# A minibinder along the strand edge of a TIM barrel protein

The starting design is a 69-residue minibinder that lies against an exposed strand of its target, a xylose isomerase-like TIM barrel domain-containing protein from Bacillus sp. UMB0893. All structures and binding changes described here are computed predictions, not experimental observations.

Target sequence: MYGLFTAQNQNWFEDIVRPLNLPLAYDISHAFISFKGDNRLLLEQIEKLDSYIQYFHVVDSKGQQHDGLQLGTGKINWEPILPFLMNRPYIYEINLKDITAAVEMYESHLYLLHLSKHTYF

Starting binder: QRLFPYLELIRYKDGSEELRPRLIVYEPGHLPLVRRIARERMSRVKGDSPLARRARAHNARAFAELEAQ

This is the structural model for those sequences.
Amino acid sequence: MYGLFTAQNQNWFEDIVRPLNLPLAYDISHAFISFKGDNRLLLEQIEKLDSYIQYFHVVDSKGQQHDGLQLGTGKINWEPILPFLMNRPYIYEINLKDITAAVEMYESHLYLLHLSKHTYF
Amino acid sequence: QRLFPYLELIRYKDGSEELRPRLIVYEPGHLPLVRRIARERMSRVKGDSPLARRARAHNARAFAELEAQ
């Protein structure tokens, strides 16, 4: 059973996740919001939790609330996160203007692919 | 790189509902994990509203294709 881990759940890591080696679902935007939009704290937590994370939820945010933004239009710094995404599944959770076209998911996926090419030459 | 599209049902406090498409991105080697994730996400669609029934029907068809791999 996989849970969301955020700054509000830090004691959960030391008291439950680590001792029990619990598999996690990590919501990147929820974590970013819980760190008040601090990319350094977000990356530090992902690095700490890496071996416990089975998959990610992927959506951008400006750091204040769940905006459902396309990747690249919020304030999350995706580039250093890419190595953690590439070796496990992830789910796009972007708000769509037209749910039949899903343009924002397609554009977000192209954004991540573009970043990965520039990062891993 | 493989894609699994499915529908999520969102219920609001005022009782309204809407469907949200979601997309799982994965590699073939992750297929057993992705099947578990997909089952978990699909199981969250509850109730008997027309939208709930539509979402479950769509998700069942998509999942059958995931199982056939």

The binder's second strand pairs with the target's strand through backbone hydrogen bonds, from binder Leu23 to target Tyr92 and from binder Val25 to target Tyr90. A loop and the binder's first helix then fold over target Pro89 and Ile91, and that helix's Arg41 forms a salt bridge with target Glu93.

Every mutation below is in the binder. Each variant is compared with the parent, the best design so far, and its mutations are carried forward only if it improves on that parent.

## The face around target Pro89 and Ile91

Ile37, in the first helix, rests against target Tyr55 and Pro89. Would Ile37→Lys help or hurt the interaction?

Result: It is predicted to hurt greatly. The variant has no reliable bound arrangement, so its contacts cannot be read. A charged side chain probably suits this largely nonpolar patch poorly.

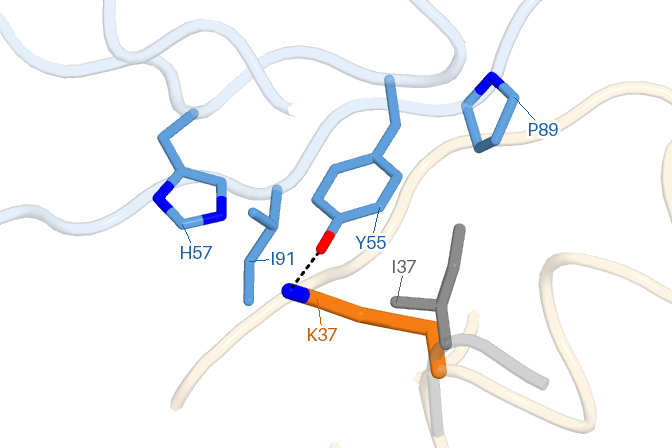
Ile37→Lys near target Tyr55, His57, Pro89 and Ile91, with the old side chain gray, the new one orange and target residues blue. Here and below, any dashes link polar atoms that lie close in one sampled model; the text goes by what most predictions agree on, which may be fewer bonds.

Ile24, in the second strand, packs against target Ile91. Does Ile24→Tyr leave binding intact?

Result: No, predicted binding is severely impaired. Tyrosine still meets target Ile91, but binder Ile37 loses target Pro89. The larger ring may crowd the space where strand and helix come together on the target.

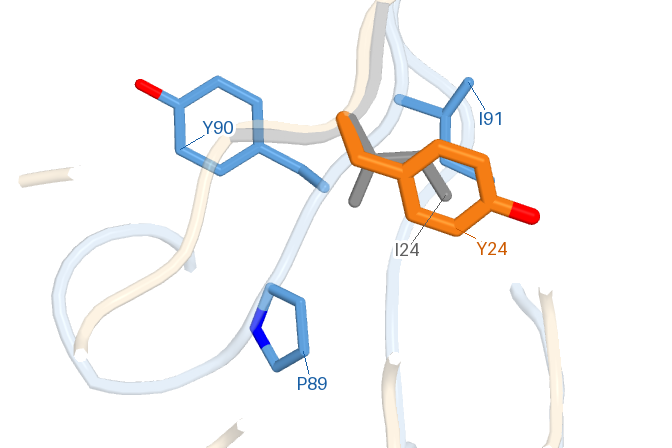
Ile24→Tyr beside target Pro89, Tyr90 and Ile91.

Tyr6, in the first strand, only grazes target Ile91. If the goal is better binding, does Tyr6→Met qualify?

Result: It doesn't; predicted binding is about flat. Methionine makes no lasting target contact. Binder Arg22 gains packing with target Ile91 and binder Arg41 a hydrogen bond to target His57, while binder Ile37 loses target Pro89. These shifts may roughly cancel.

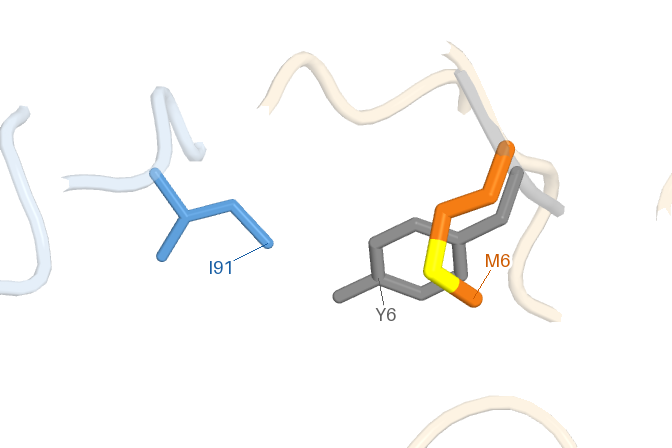
Tyr6→Met near target Ile91.

## The strand pairing and the loop beside it

Glu27, in the loop after the second strand, has no stable contact with the target. Could Glu27→Asn weaken the interaction?

Result: Unlikely; it is predicted to strengthen it, and this variant becomes the parent. Asparagine forms a hydrogen bond to the backbone of target Met86, although binder Gln1 loses its bond to target His109. Unlike a charged glutamate side chain, the amide can donate a hydrogen bond, which plausibly secures this end of the pairing.

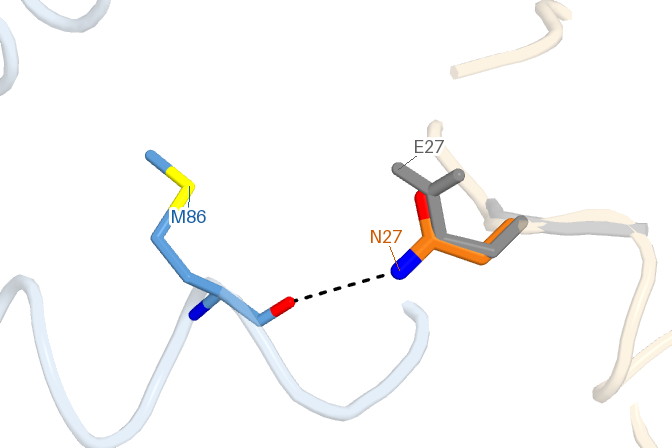
Glu27→Asn beside target Met86.

Leu33, in the first helix, lies against target Gln54 and Pro89. Is Leu33→Val likely to strengthen binding?

Result: No, the prediction is much weaker binding. Valine hardly reaches either residue, and binder Ile37 also loses target Pro89. Binder Arg41 gains a hydrogen bond to target His57, and binder Glu8 moves away from the like charge of target Glu93. Neither seems to repay the lost packing.

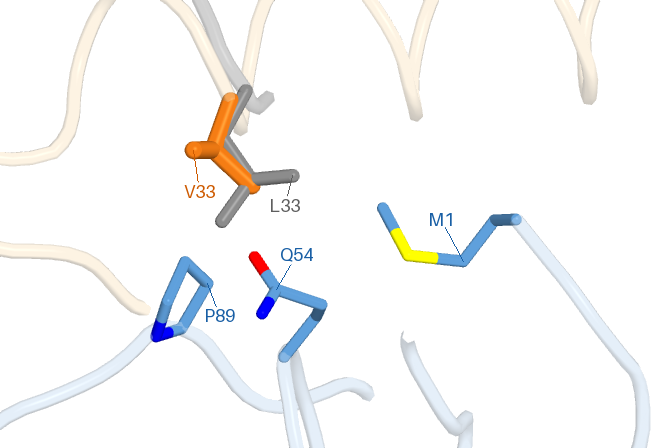
Leu33→Val near target Met1, Gln54 and Pro89.

Val25 pairs with the backbone of target Tyr90 and packs against target Tyr90, Tyr92 and His109. Would Val25→Leu help or hurt?

Result: It is expected to hurt. Leucine keeps those contacts, but binder Leu23 loses its packing with target Tyr92, and binder Asn27 loses its bond to target Met86. The extra bulk probably nudges the neighbors out of place.

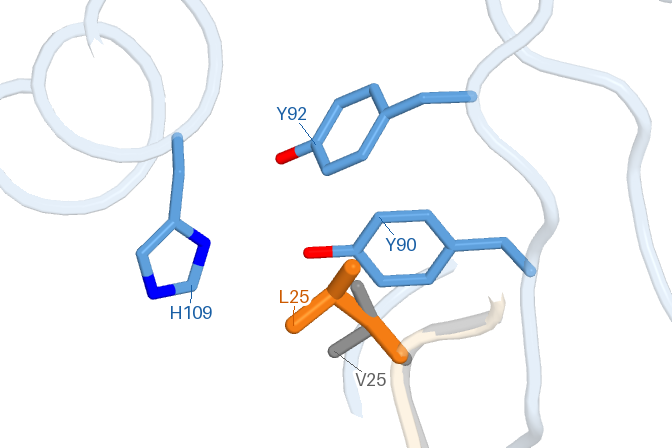
Val25→Leu among target Tyr90, Tyr92 and His109.

Gln1 brushes target Met86, Tyr90, His109 and Leu113, while Arg22, in the second strand, lies against target Glu93. Does Gln1→Leu + Arg22→Glu leave binding intact?

Result: No, predicted binding falls sharply. Leu1 only skims target His109, and Glu22 puts a negative charge against target Glu93. Repulsion is a plausible cause, but the two mutations are not tested separately.

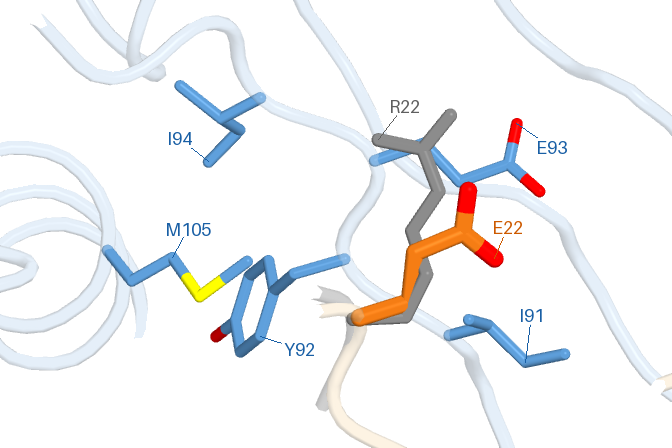
Arg22→Glu near target Ile91, Tyr92, Glu93, Ile94 and Met105.

His30, in the loop, hydrogen-bonds to the backbone of target Asn87 and packs against target Asn87, Arg88 and Pro89. Does His30→Asn qualify as an improvement?

Result: It doesn't; predicted binding goes down. Asparagine keeps the hydrogen bond but packs only against target Pro89. The histidine ring apparently supplies useful surface as well as a polar group.

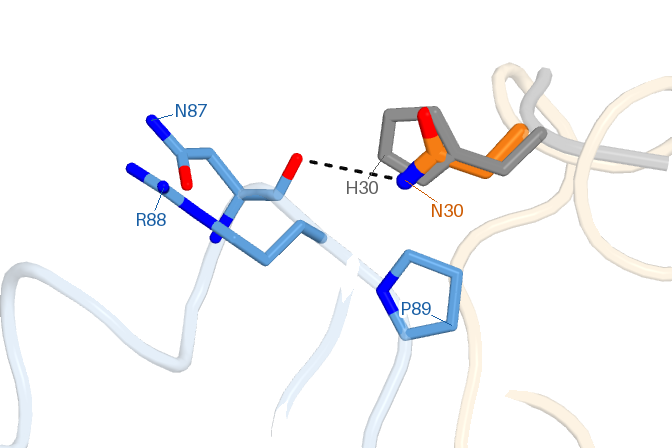
His30→Asn beside target Asn87, Arg88 and Pro89.

## The helices and the rim of the interface

His58, in the second helix, makes no lasting target contact. Could His58→Ser weaken the interaction?

Result: Unlikely; binding is predicted to improve, and the new parent carries Ser58 along with Asn27. Serine does not engage the target either, so the contacts leave this gain unexplained. An effect on the binder's own fold is possible.

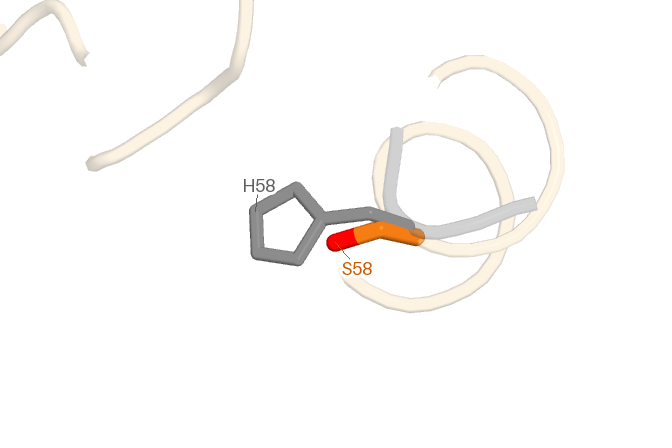
His58→Ser, with no target residue close enough to be drawn.

Glu40, in the first helix, lightly touches target Met1. Is Glu40→Ile likely to strengthen binding?

Result: No, it is predicted to weaken it. Isoleucine has no stable contact with the target. Losing so light a touch explains little, but a side chain that branches at its first carbon generally suits a helix less well than glutamate does.

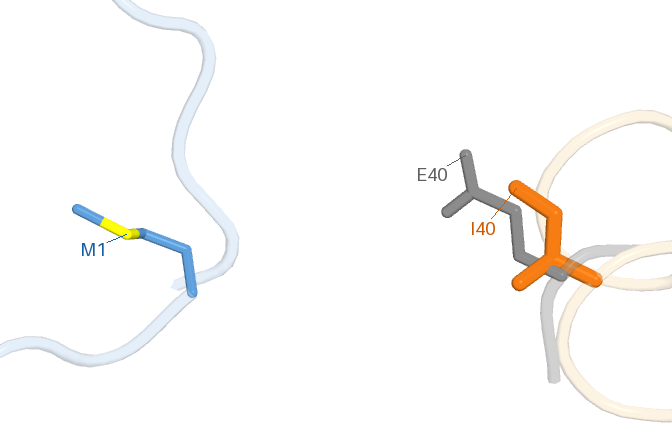
Glu40→Ile near target Met1.

Pro21, in the second strand, packs against target Leu96 and Ile99, and Arg22 against target Glu93. Would Pro21→Leu + Arg22→Tyr help or hurt?

Result: The pair is predicted to hurt greatly. Leu21 gains a backbone hydrogen bond to target Ile94 and packs against target Ile94 and Leu96, leaving Ile99. Tyr22 covers target Ile91 and Glu93. Binder Glu18 and Arg41 gain hydrogen bonds to target Asn95 and Tyr55, respectively, and the salt bridge to target Glu93 passes from binder Arg41 to Arg20. The rearranged interface may fit less well despite its new contacts, though neither mutation can be singled out.

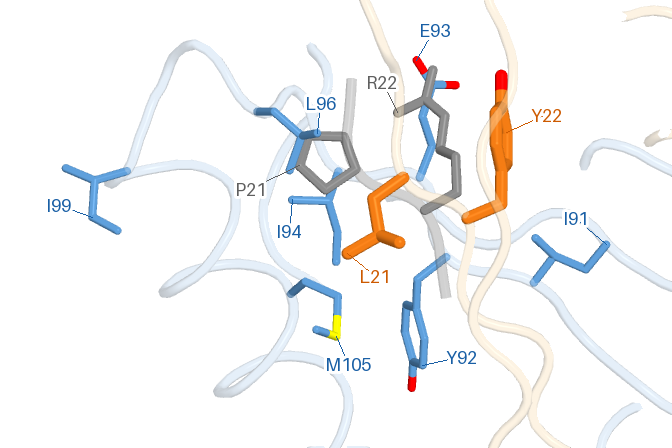
Pro21→Leu + Arg22→Tyr near target Ile91, Tyr92, Glu93, Ile94, Leu96, Ile99 and Met105.

The parent still has Glu40, just within reach of target Met1. Does Glu40→Val leave binding intact?

Result: No, the predicted loss is large. Like isoleucine, valine makes no lasting target contact. It shares that early branching and is an even poorer helix former, so the cost may lie within the binder.

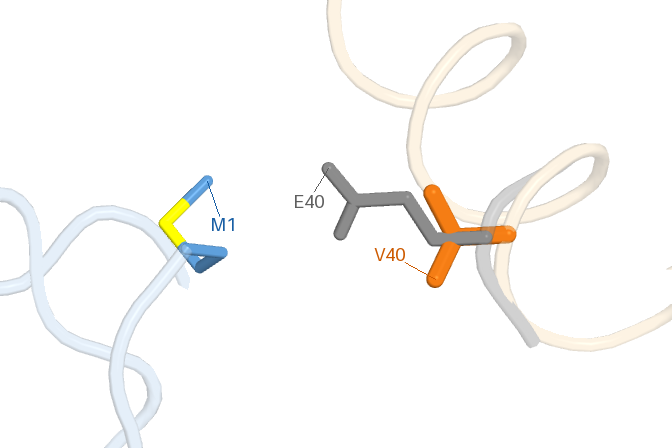
Glu40→Val near target Met1.

## The binder's strands and their neighbors

Leu19, in the second strand, grazes target Ile99, and Ile37 rests on target Tyr55 and Pro89. If only gains in binding count, does Leu19→Phe + Ile37→Phe qualify?

Result: It doesn't; predicted binding drops steeply. Phe19 packs against target Ile99, while Phe37 keeps target Tyr55 but trades Pro89 for Ile91. Binder Tyr6 and Arg22 also settle against target Ile91. A ring at position 37 may be too bulky to preserve the fit at target Pro89, although Phe19 could also contribute.

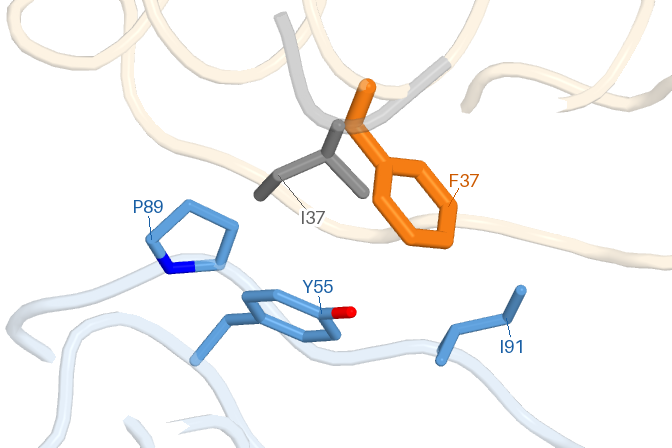
Ile37→Phe beside target Tyr55, Pro89 and Ile91.

Leu3, in the first strand, just brushes target His109, and Arg22 lies against target Glu93. Could Leu3→Asn + Arg22→Tyr weaken the interaction?

Result: Yes, it is predicted to weaken it greatly. Asn3 makes no stable target contact, and Tyr22 again packs against target Ile91 and Glu93. Both variants with Tyr22 fare badly, hinting that a positive charge is useful here, but each carries another mutation.

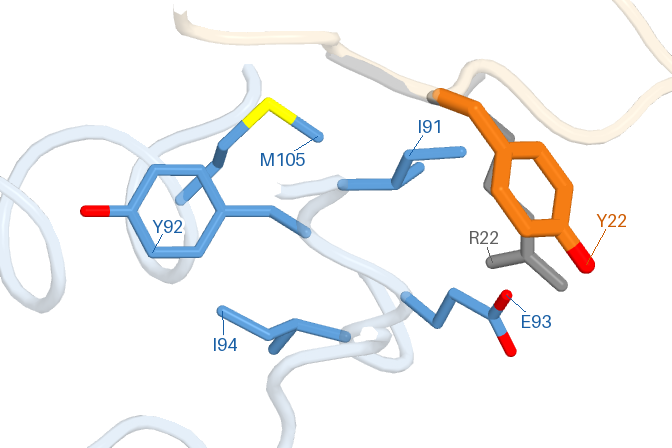
Arg22→Tyr near target Ile91, Tyr92, Glu93, Ile94 and Met105.

Leu23 pairs with the backbone of target Tyr92 and packs against target Tyr92 and Met105, while Asn27 bonds to the backbone of target Met86. Is Leu23→Met + Asn27→Thr likely to strengthen binding?

Result: No, weaker binding is predicted. Met23 keeps leucine's contacts and also reaches target Tyr106, but Thr27 loses hold of the target. The missing hydrogen bond may outweigh the added packing, though this variant cannot separate the two.

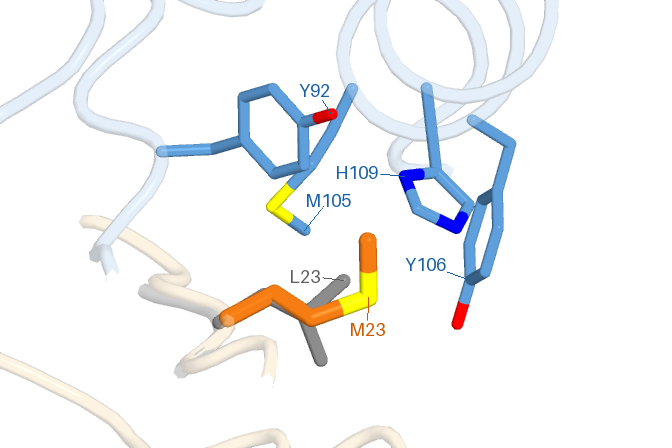
Leu23→Met among target Tyr92, Met105, Tyr106 and His109.

Leu3 skims target His109, and Arg20, in the second strand, skims target Asn95. Would Leu3→Gln + Arg20→Met help or hurt?

Result: Neither, really; predicted binding is about the same. Gln3 keeps a light touch on target His109, and Met20 packs against target Leu96, while binder His30 loses packing with target Asn87 and Arg88. A gain at one end of the interface may offset a loss at the other.

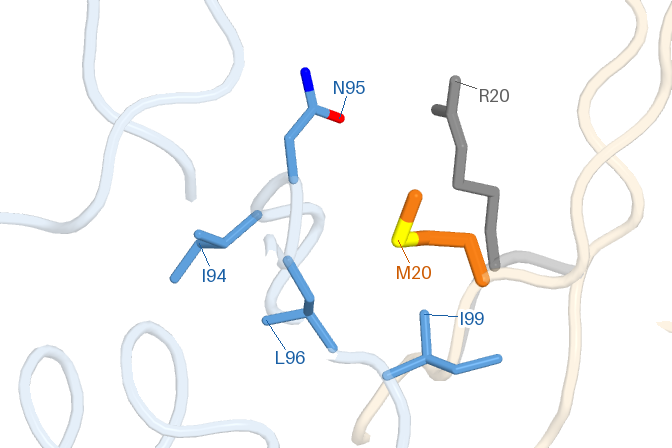
Arg20→Met near target Ile94, Asn95, Leu96 and Ile99.

In the parent, Asn27 hydrogen-bonds to the backbone of target Met86. Does Asn27→Val leave binding intact?

Result: No, it impairs predicted binding. Valine's side chain cannot form that bond and finds no lasting contact, although binder Pro21 gains packing with target Met105. Together with the glutamate and threonine cases, this suggests that asparagine has the right reach and chemistry for the site.

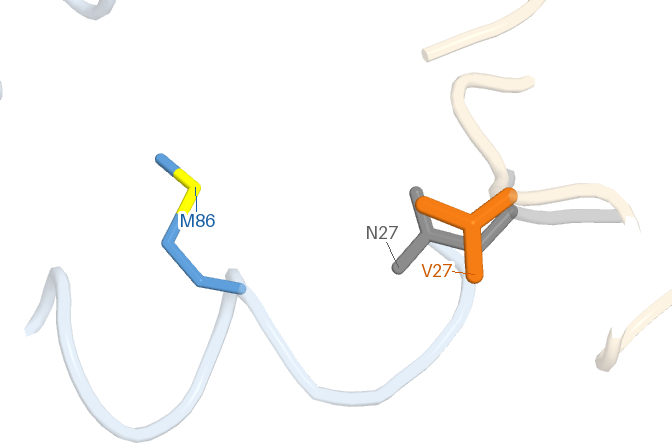
Asn27→Val near target Met86.

Leu3 makes only glancing contact with target His109, and Ala62, in the second helix, has no stable target contact. Does Leu3→Phe + Ala62→Arg qualify as a gain?

Result: It qualifies; predicted binding goes up, and both mutations join the parent. Phe3 packs against target His109, while Arg62 makes no lasting target contact. Ring against ring is an appealing explanation, but an indirect contribution from Arg62 cannot be excluded.

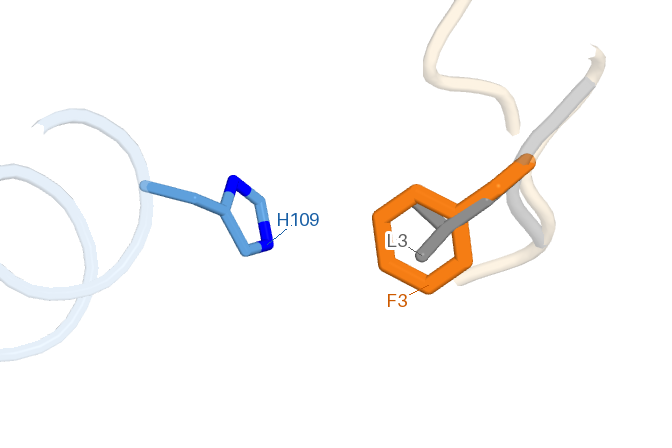
Leu3→Phe beside target His109.

Arg22 packs against target Glu93, and Glu40 grazes target Met1. Could Arg22→Gly + Glu40→Lys weaken the interaction?

Result: Yes, a large loss is predicted. Gly22 leaves target Glu93 and only brushes target Met105, while Lys40 still grazes target Met1. Glycine may loosen the pairing strand, but other replacements of Glu40 are unfavorable on their own, so either mutation could be responsible.

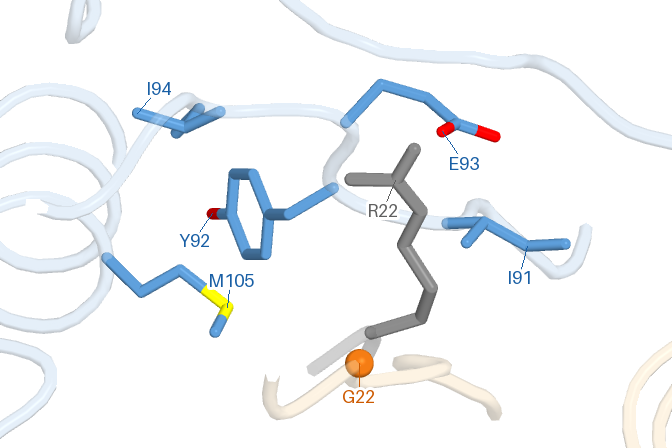
Arg22→Gly near target Ile91, Tyr92, Glu93, Ile94 and Met105.

## The whole interface

The best design carries Leu3→Phe + Glu27→Asn + His58→Ser + Ala62→Arg. It is predicted to bind far better than the starting design, and its modelled interface is a confident one.

Final binder: QRFFPYLELIRYKDGSEELRPRLIVYNPGHLPLVRRIARERMSRVKGDSPLARRARASNARRFAELEAQ

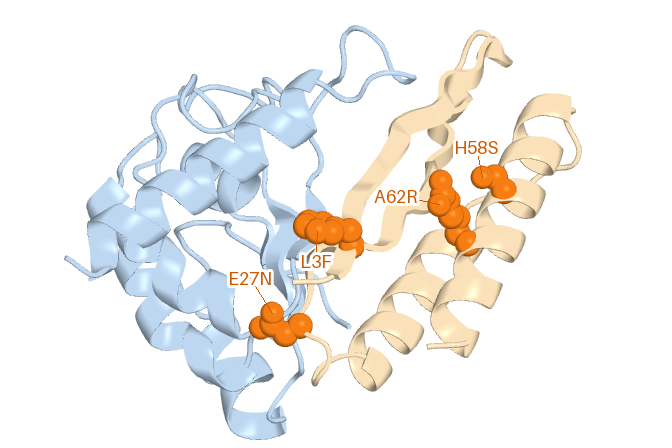
The final complex, with the target pale blue, the binder pale orange and the side chains that differ from the start as orange spheres.

The predictions favor a binder that pairs its backbone with target Tyr90 and Tyr92 and lines that strand with closely fitted nonpolar side chains: Leu23, Ile24 and Val25. Extra bulk at position 24 or 25 is disfavored. Over target Pro89, they favor binder Leu33 and Ile37, alongside Tyr26 and Val34. Shortening position 33 or putting lysine at 37 carries a large predicted cost.

In the binder's loop, the preference is for polar groups that reach the target's backbone: Asn27 for target Met86, and His30, with its ring for packing, for target Asn87. Near target Glu93, the best design keeps binder Arg22 and Arg41. Every variant replacing Arg22 fares much worse, though always with a second mutation.

At the margins, the predictions favor keeping binder Glu40 over isoleucine or valine, and they favor Ser58 for reasons the contacts do not reveal. Binder Phe3, against target His109, is supported only together with Arg62. Above all, they caution against adding contacts at the expense of the existing fit along target Pro89 to Glu93.